Researcher: Which surface of the target does the binder cover?

Modeller: A patch of helices, strands and loops on the Mrr-like N-terminal domain-containing restriction system protein from a Clostridium species. All structures and effects here are computed, not measured, and reflect how a model judges the interface.

Researcher: The target sequence is: MTISSSDIKKIINAYMPRQKWVSITDIQSLVKTHYSLSKEDEMPHTNTRPNNYPLWKHRIQGVLSNLKANGVIQHDIENNEYFLI

The starting 71-residue minibinder, our first baseline, is: DARRARYRRLLRRATRIARRIARRIDPGVTPSTTERVIIAAARHHPELRALLREAVDLLGGESPFYYLFND

A model of the two together, with the target as the first chain:
Amino acid sequence: MTISSSDIKKIINAYMPRQKWVSITDIQSLVKTHYSLSKEDEMPHTNTRPNNYPLWKHRIQGVLSNLKANGVIQHDIENNEYFLI
Amino acid sequence: DARRARYRRLLRRATRIARRIARRIDPGVTPSTTERVIIAAARHHPELRALLREAVDLLGGESPFYYLFND
């Protein structure tokens, strides 16, 4: 069993501070605090760059990309930080 | 750190190219460093796309452009 995109969205909506810039590593820590990650979550997702990037981190990136496309979150590409509206 | 300094140089170069392209397409667009402007420009500019690829390779999973190349 691995963390889903829905699980990640719920955690971000419930616990990520709004109106504040939050780093990618702090978002990762937030998810880790509120979900018991499995061994399968820590296994590398194949065909990624880098190729040892864990599945749970890959899924966080996908969720953030979706929220950004929907206008719910903003991204600072210089500092790799996110701003939840 | 040397990798982050190199990333910032790549980002500045990518931003300059993207702004030039955006102004030619829509002269009313104000200069911007937003990811949307850079990604839109990169769709039709292979050299800009290659520059962003280099930026991803430099920072790995912490790269702001990670998802552009790993979806």
């Amino acid at each position: 069993m691995t963390i889903s995109s829905s699980d990640i969205k719920k955690i971000i909506n419930a616990y990520m501070p709004r109106q504040k810039w939050v780093s990618i590593t702090d978002i990762q820590s937030l998810v880790k605090t509120h979900y018991s990650l499995s061994k399968e979550d820590e296994m590398p997702h194949t065909n990624t760059r880098p190729n040892n990037y864990p599945l749970w981190k890959h899924r966080i990136q996908g969720v953030l990309s979706n929220l950004k496309a929907n206008g719910v979150i903003q991204h600072d590409i210089e500092n790799n930080e996110y701003f939840l509206i | 750190d040397a990798r982050r300094a190199r990333y910032r140089r790549l980002l500045r170069r990518a931003t300059r190219i993207a702004r030039r392209i955006a102004r030619r397409i829509d002269p009313g667009v104000t200069p911007s460093t937003t990811e949307r402007v850079i990604i839109a420009a990169a769709r039709h500019h292979p050299e800009l796309r290659a520059l962003l690829r280099e930026a991803v390779d430099l920072l790995g999973g912490e790269s702001p452009f990670y998802y552009l190349f790993n979806d």

Is binding diminished by changing binder Arg53 to Glu?

Modeller: Arg53, in helix 3, has no assignable contacts, since the starting design lacks a reliable pose. Yes, predicted binding is diminished. The mutant's placement is also uncertain, leaving no explanation.

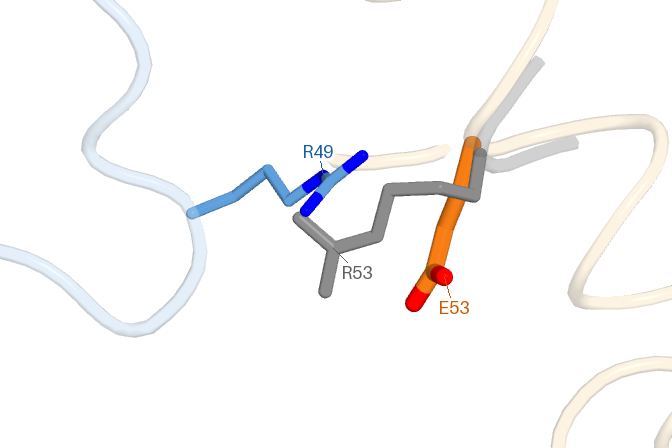
Arg53 to Glu near target Arg49, with the old side chain gray, the new orange and target residues blue. Dashes in these pictures mark polar contacts in a single prediction; the text goes by what most predictions agree on, which may be fewer bonds.

Researcher: If we change Asp57 to Trp, also in helix 3, should we expect improvement?

Modeller: No, expect a decline. Neither version docks convincingly enough to show why.

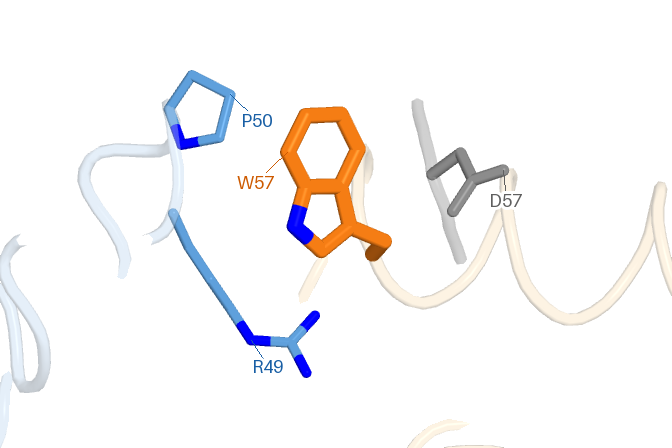
Asp57 to Trp, with target Arg49 and Pro50.

Researcher: Would Arg53 to Met, with loop residue Pro64 to Val, raise or lower binding?

Modeller: Lower it, the prediction says. Contacts are uncertain before and after, and neither substitution can be singled out.

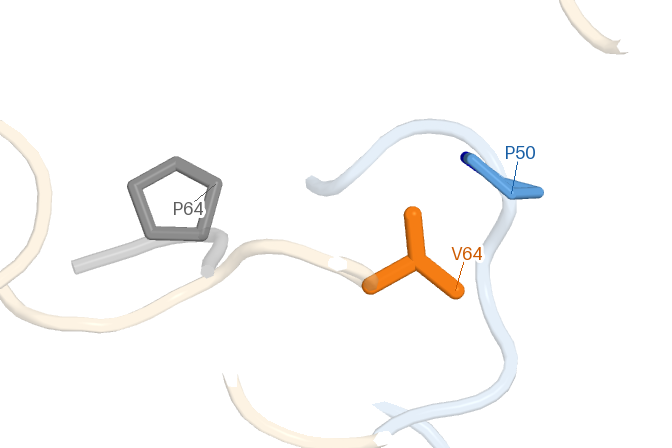
Pro64 to Val, with target Pro50.

Researcher: Do Thr34 to Phe and Glu35 to Ser, in helix 2, loosen the binder's hold?

Modeller: Yes, the modelled hold is reduced, again without a trustworthy pose to interpret.

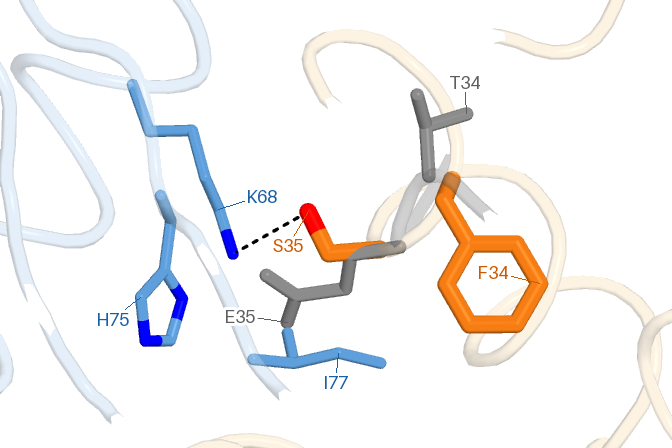
Thr34 to Phe and Glu35 to Ser, with target Lys68, His75 and Ile77.

Researcher: Would a mutant with loop residue Glu62 to Asp beat the starting design?

Modeller: Most likely, yes, and it becomes the baseline. A credible pose appears: Asp62 rests against target Ile24 and hydrogen bonds to Gln28 and Tyr53, while its backbone bonds to Gln61 and Asn80. Asp keeps the charge but is one carbon shorter, which probably positions its carboxylate better.

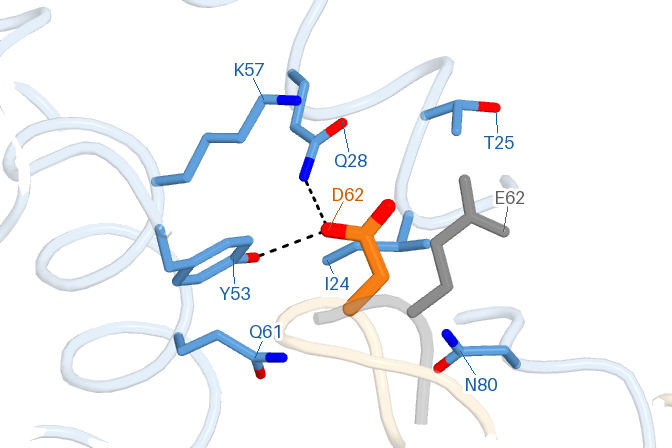
Glu62 to Asp, with target Ile24, Gln28, Tyr53, Gln61 and Asn80.

Researcher: Is binding diminished with Thr34 to Ile and Tyr67 to Leu?

Modeller: Thr34 has no steady partner, while Tyr67, in helix 4, lies against target Gln61, Gly62 and Ser65. No, predicted binding is greatly enhanced, and both substitutions carry forward. Ile34 gains no lasting contact, Leu67 touches only Gln61, and binder Pro31 now meets target Asp76. Leucine may fit that target helix better than a bulky ring, though Ile34 could also contribute.

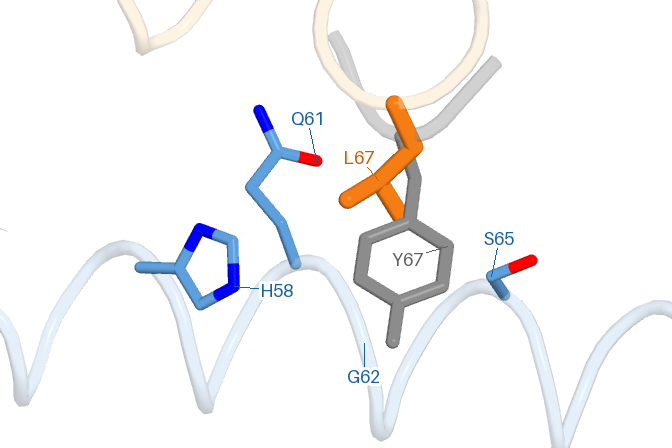
Tyr67 to Leu, with target Gln61, Gly62 and Ser65.

Researcher: Should we expect improvement from Asp62 to Glu with Leu67 to Ile?

Modeller: Asp62 holds target Ile24, Gln28, Tyr53 and Asn80, and Leu67 meets Gln61. No, expect a steep decline. The pose becomes unreliable. Lengthening residue 62 plausibly disrupts its hydrogen bonds, but isoleucine's branching near the backbone may also hurt.

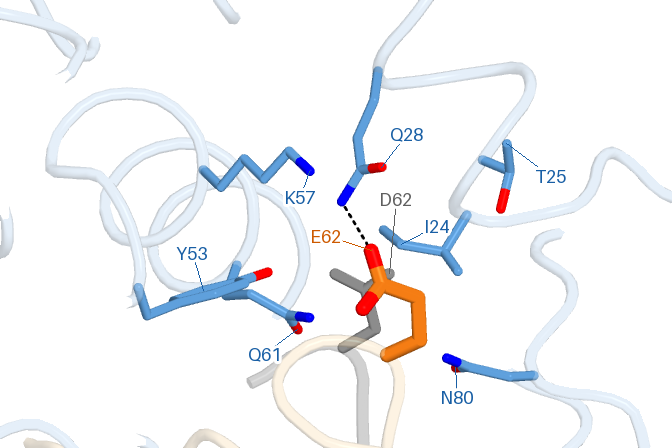
Asp62 to Glu, with target Ile24, Gln28, Tyr53 and Asn80.

Researcher: Would Ile25 to Arg and Leu58 to Val raise or lower binding?

Modeller: These sit in helices 1 and 3, with no persistent target contact. They would most likely raise it, and both join the baseline. Neither new residue engages the target steadily, and binder Pro31 leaves target Asp76, so contacts don't explain the predicted gain.

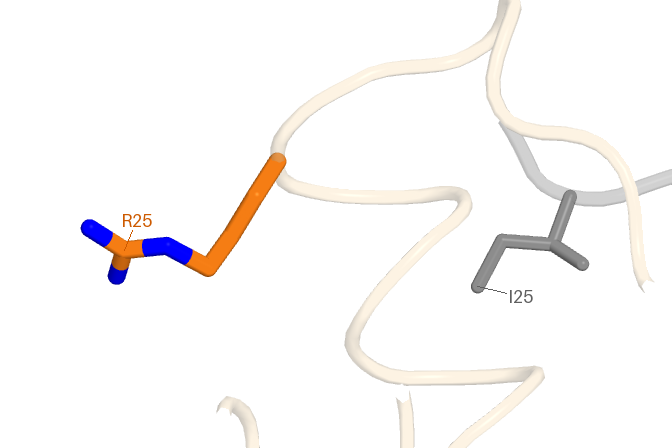
Ile25 to Arg, with no target residue close enough to draw.

Researcher: Do Tyr66 to Phe and Leu67 to Gln weaken the hold?

Modeller: Tyr66, in helix 4, nestles among target Pro50, Tyr53, His58 and Gln61 and hydrogen bonds to His58; Leu67 touches Gln61. Yes, the predicted hold is much reduced. Both new residues keep the packing partners, but the His58 bond disappears. The missing hydroxyl may be responsible, or the greater polarity at 67, or both.

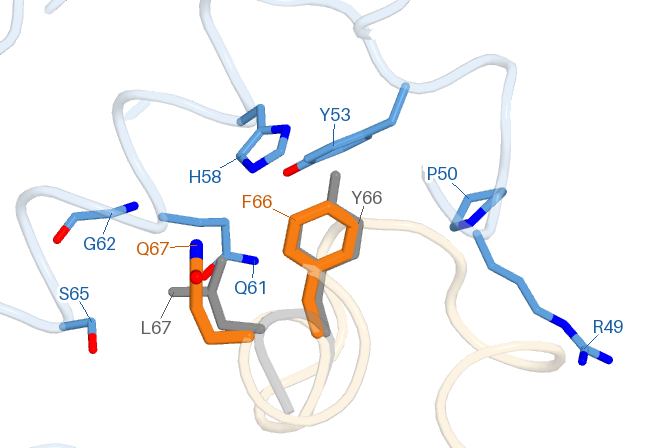
Tyr66 to Phe and Leu67 to Gln, with target Pro50, Tyr53, His58 and Gln61.

Researcher: If built, would a Glu35 to Asp mutant beat the baseline?

Modeller: Glu35 lies against target Lys68 and Ile77, with a salt bridge to Lys68 and a hydrogen bond to His75. Probably not; they're predicted to be about even, so Glu stays. Asp keeps the salt bridge and Ile77 contact, suggesting the His75 bond is dispensable.

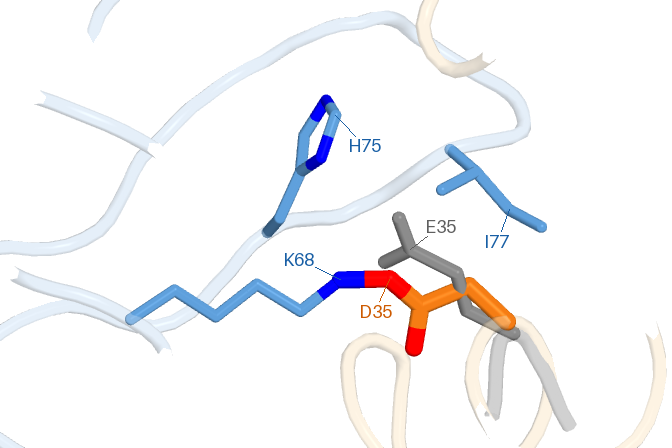
Glu35 to Asp, with target Lys68, His75 and Ile77.

Researcher: Is binding diminished with Arg4 to Gln and Tyr66 to Gln?

Modeller: Arg4, in helix 1, grazes target Glu78 and Asn79, while Tyr66 fills its niche by His58. Yes, predicted binding is sharply diminished. Gln4 bonds to the backbone of target Glu78, and binder Val56 reaches target Arg49. Gln66 still bonds to His58 but loses the ring's packing, so a hydrogen bond alone seems insufficient, although Gln4 may share the blame.

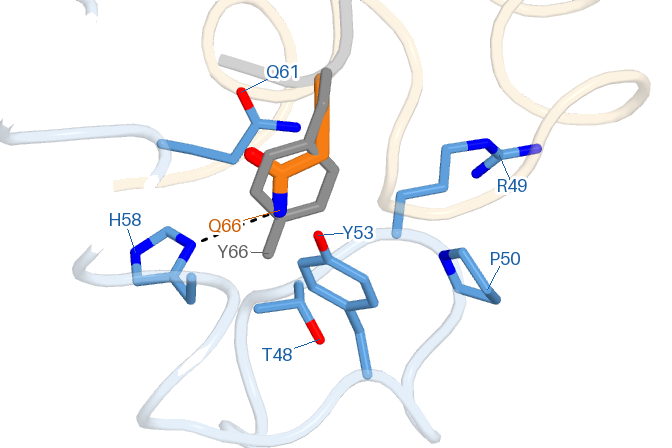
Tyr66 to Gln, with target Pro50, Tyr53, His58 and Gln61.

Researcher: Should Glu35 to Asp with Leu67 to Tyr improve the binder?

Modeller: Glu35 engages target Lys68, His75 and Ile77, and Leu67 meets Gln61. No, expect a large decline. Asp35 keeps its salt bridge, Tyr67 rests on target Gly62 and Ser65 instead of Gln61, and binder Tyr7 loses its packing against target Glu78. Since Asp35 alone changes little, Tyr67 is the likely cause, perhaps through its bulk.

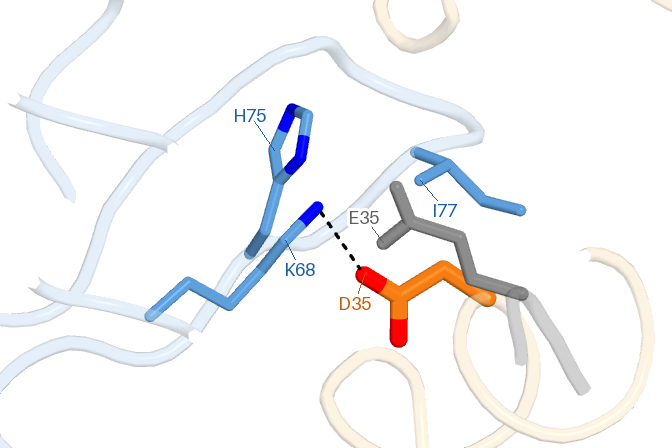
Glu35 to Asp, with target Lys68, His75 and Ile77.

Researcher: Would Gly61 to Asp raise or lower binding?

Modeller: This loop glycine hydrogen bonds through its backbone to target Tyr53 and Gln61. Expect much lower binding. Asp61 leans on target Pro50 and Tyr53 without those bonds. Binder Arg8, Arg53 and Ser63 also lose links to target Asn79, Arg49 and Gln61, respectively. Glycine probably permits a loop shape that aspartate disturbs.

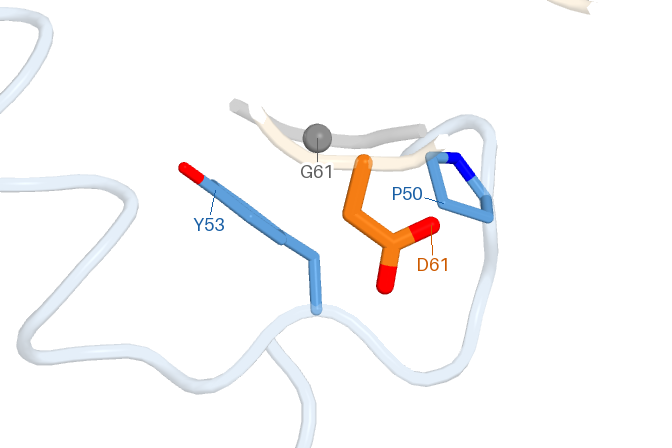
Gly61 to Asp, with target Pro50 and Tyr53.

Researcher: Do Tyr7 to Asn and Asn70 to Gln reduce the hold?

Modeller: Tyr7, in helix 1, bonds to target Ile77's backbone and lies against Glu78. Asn70, in helix 4, touches target Thr48 and bonds to Arg49's backbone. Yes, the computed hold is far weaker. Gln70 preserves its contacts, but Asn7 has no steady partner. Binder Arg8 loses target Glu78 and Asn79, and Leu11 loses Ile77, while binder Thr15 and Arg19 pick up Ile77 and Glu78. Losing the ring may shift helix 1, though neither substitution is isolated.

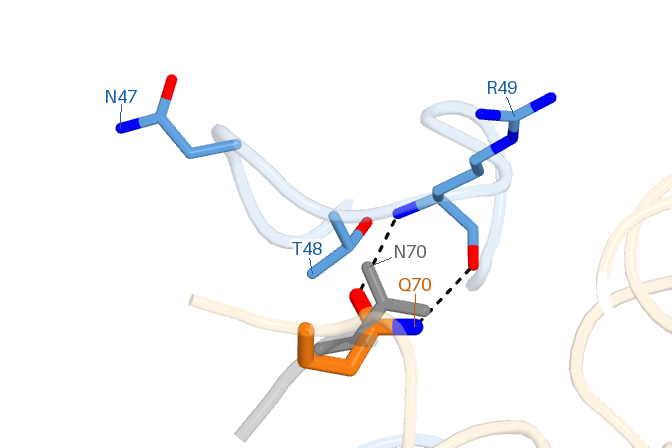
Asn70 to Gln, with target Asn47, Thr48 and Arg49.

Researcher: Would a mutant with Glu35 to Leu and Tyr66 to Ala beat the baseline?

Modeller: Glu35 pairs with target Lys68, and Tyr66 sits against His58 and its neighbours. Probably not; it's predicted to fall far short. No dependable pose remains, plausibly because both a charge pair and a well-packed ring are gone.

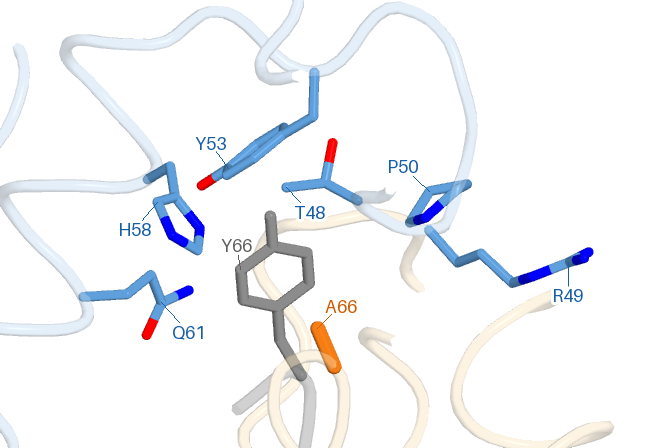
Tyr66 to Ala, with target Pro50, Tyr53, His58 and Gln61.

Researcher: Is binding diminished with Asp62 to Tyr and Tyr66 to Lys?

Modeller: Both original residues contact target Tyr53, and they bond to Gln28 and His58, respectively. Yes, predicted binding is greatly diminished. The binder has no clear placement. A ring probably cannot replace the small carboxylate, nor a flexible cation the ring, but their effects are inseparable here.

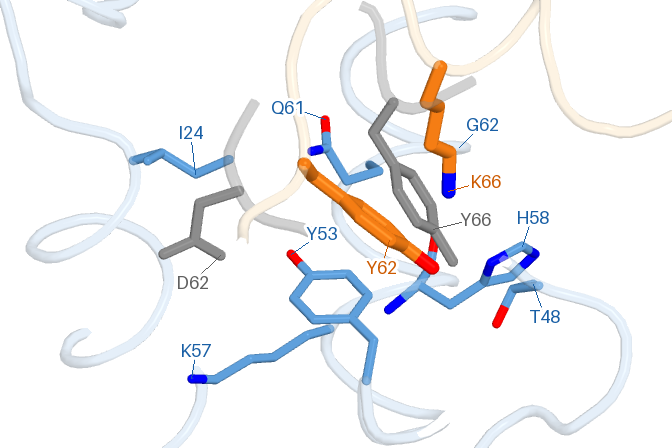
Asp62 to Tyr and Tyr66 to Lys, with target Ile24, Tyr53, His58 and Gln61.

Researcher: If we introduce Pro27 to Ile, should we expect improvement?

Modeller: Pro27 sits in a loop without stable target contact. Yes, improvement is expected, and the substitution is kept. Ile27 has no steady partner either, but binder Glu35 now packs against target His75. Releasing proline's backbone constraint might let helix 2 settle differently.

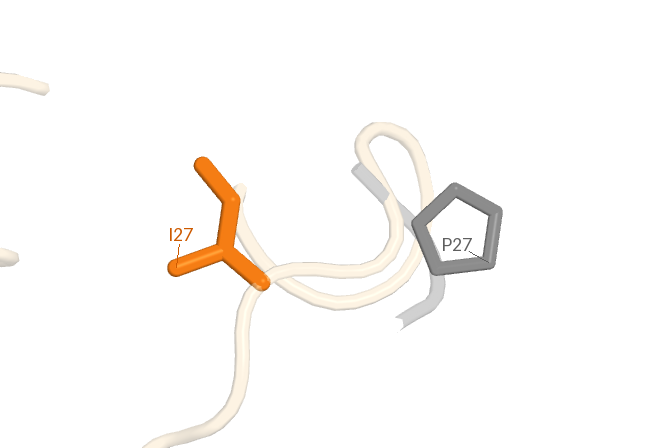
Pro27 to Ile, with no target residue close enough to draw.

Researcher: Which design comes out best overall?

Modeller: That one, predicted to bind far better than the start. It carries Ile25 to Arg, Pro27 to Ile, Thr34 to Ile, Leu58 to Val, Glu62 to Asp and Tyr67 to Leu.

Its sequence is: DARRARYRRLLRRATRIARRIARRRDIGVTPSTIERVIIAAARHHPELRALLREAVDVLGGDSPFYLLFND

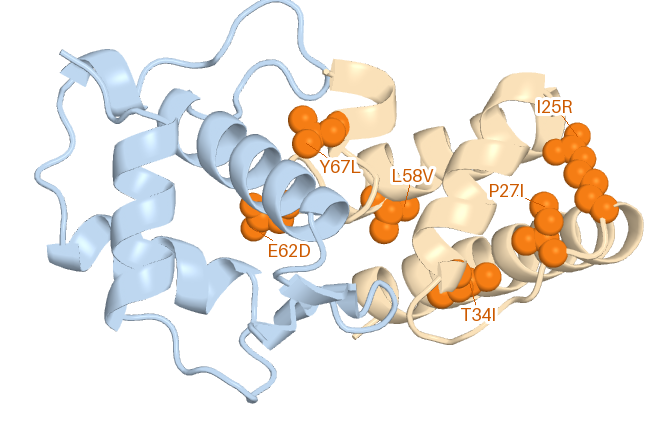
The final complex, target pale blue and binder pale orange, with side chains that differ from the start as orange spheres.

Researcher: What does this target want from a binder?

Modeller: The predictions favor a loop with Gly61 and the short acid Asp62, hydrogen bonding to target Gln28, Tyr53, Gln61 and Asn80. In helix 4 they favor Tyr66, offering both ring packing and a bond to target His58, and Leu67 against Gln61.

Around that core, they favor an acid at binder position 35 facing target Lys68, and Tyr7, Arg8 and Leu11 along the target's Ile77 to Asn79 loop. Binder Pro64 covers target His75, Ile77 and Asn80, while binder Arg53, Asp57 and Asn70 engage target Arg49, despite the arginines' like charges.

They argue against Asp at 61, longer side chains at 62, replacing Tyr7 or Tyr66, and a bulky ring at 67, although much of that evidence comes from paired substitutions.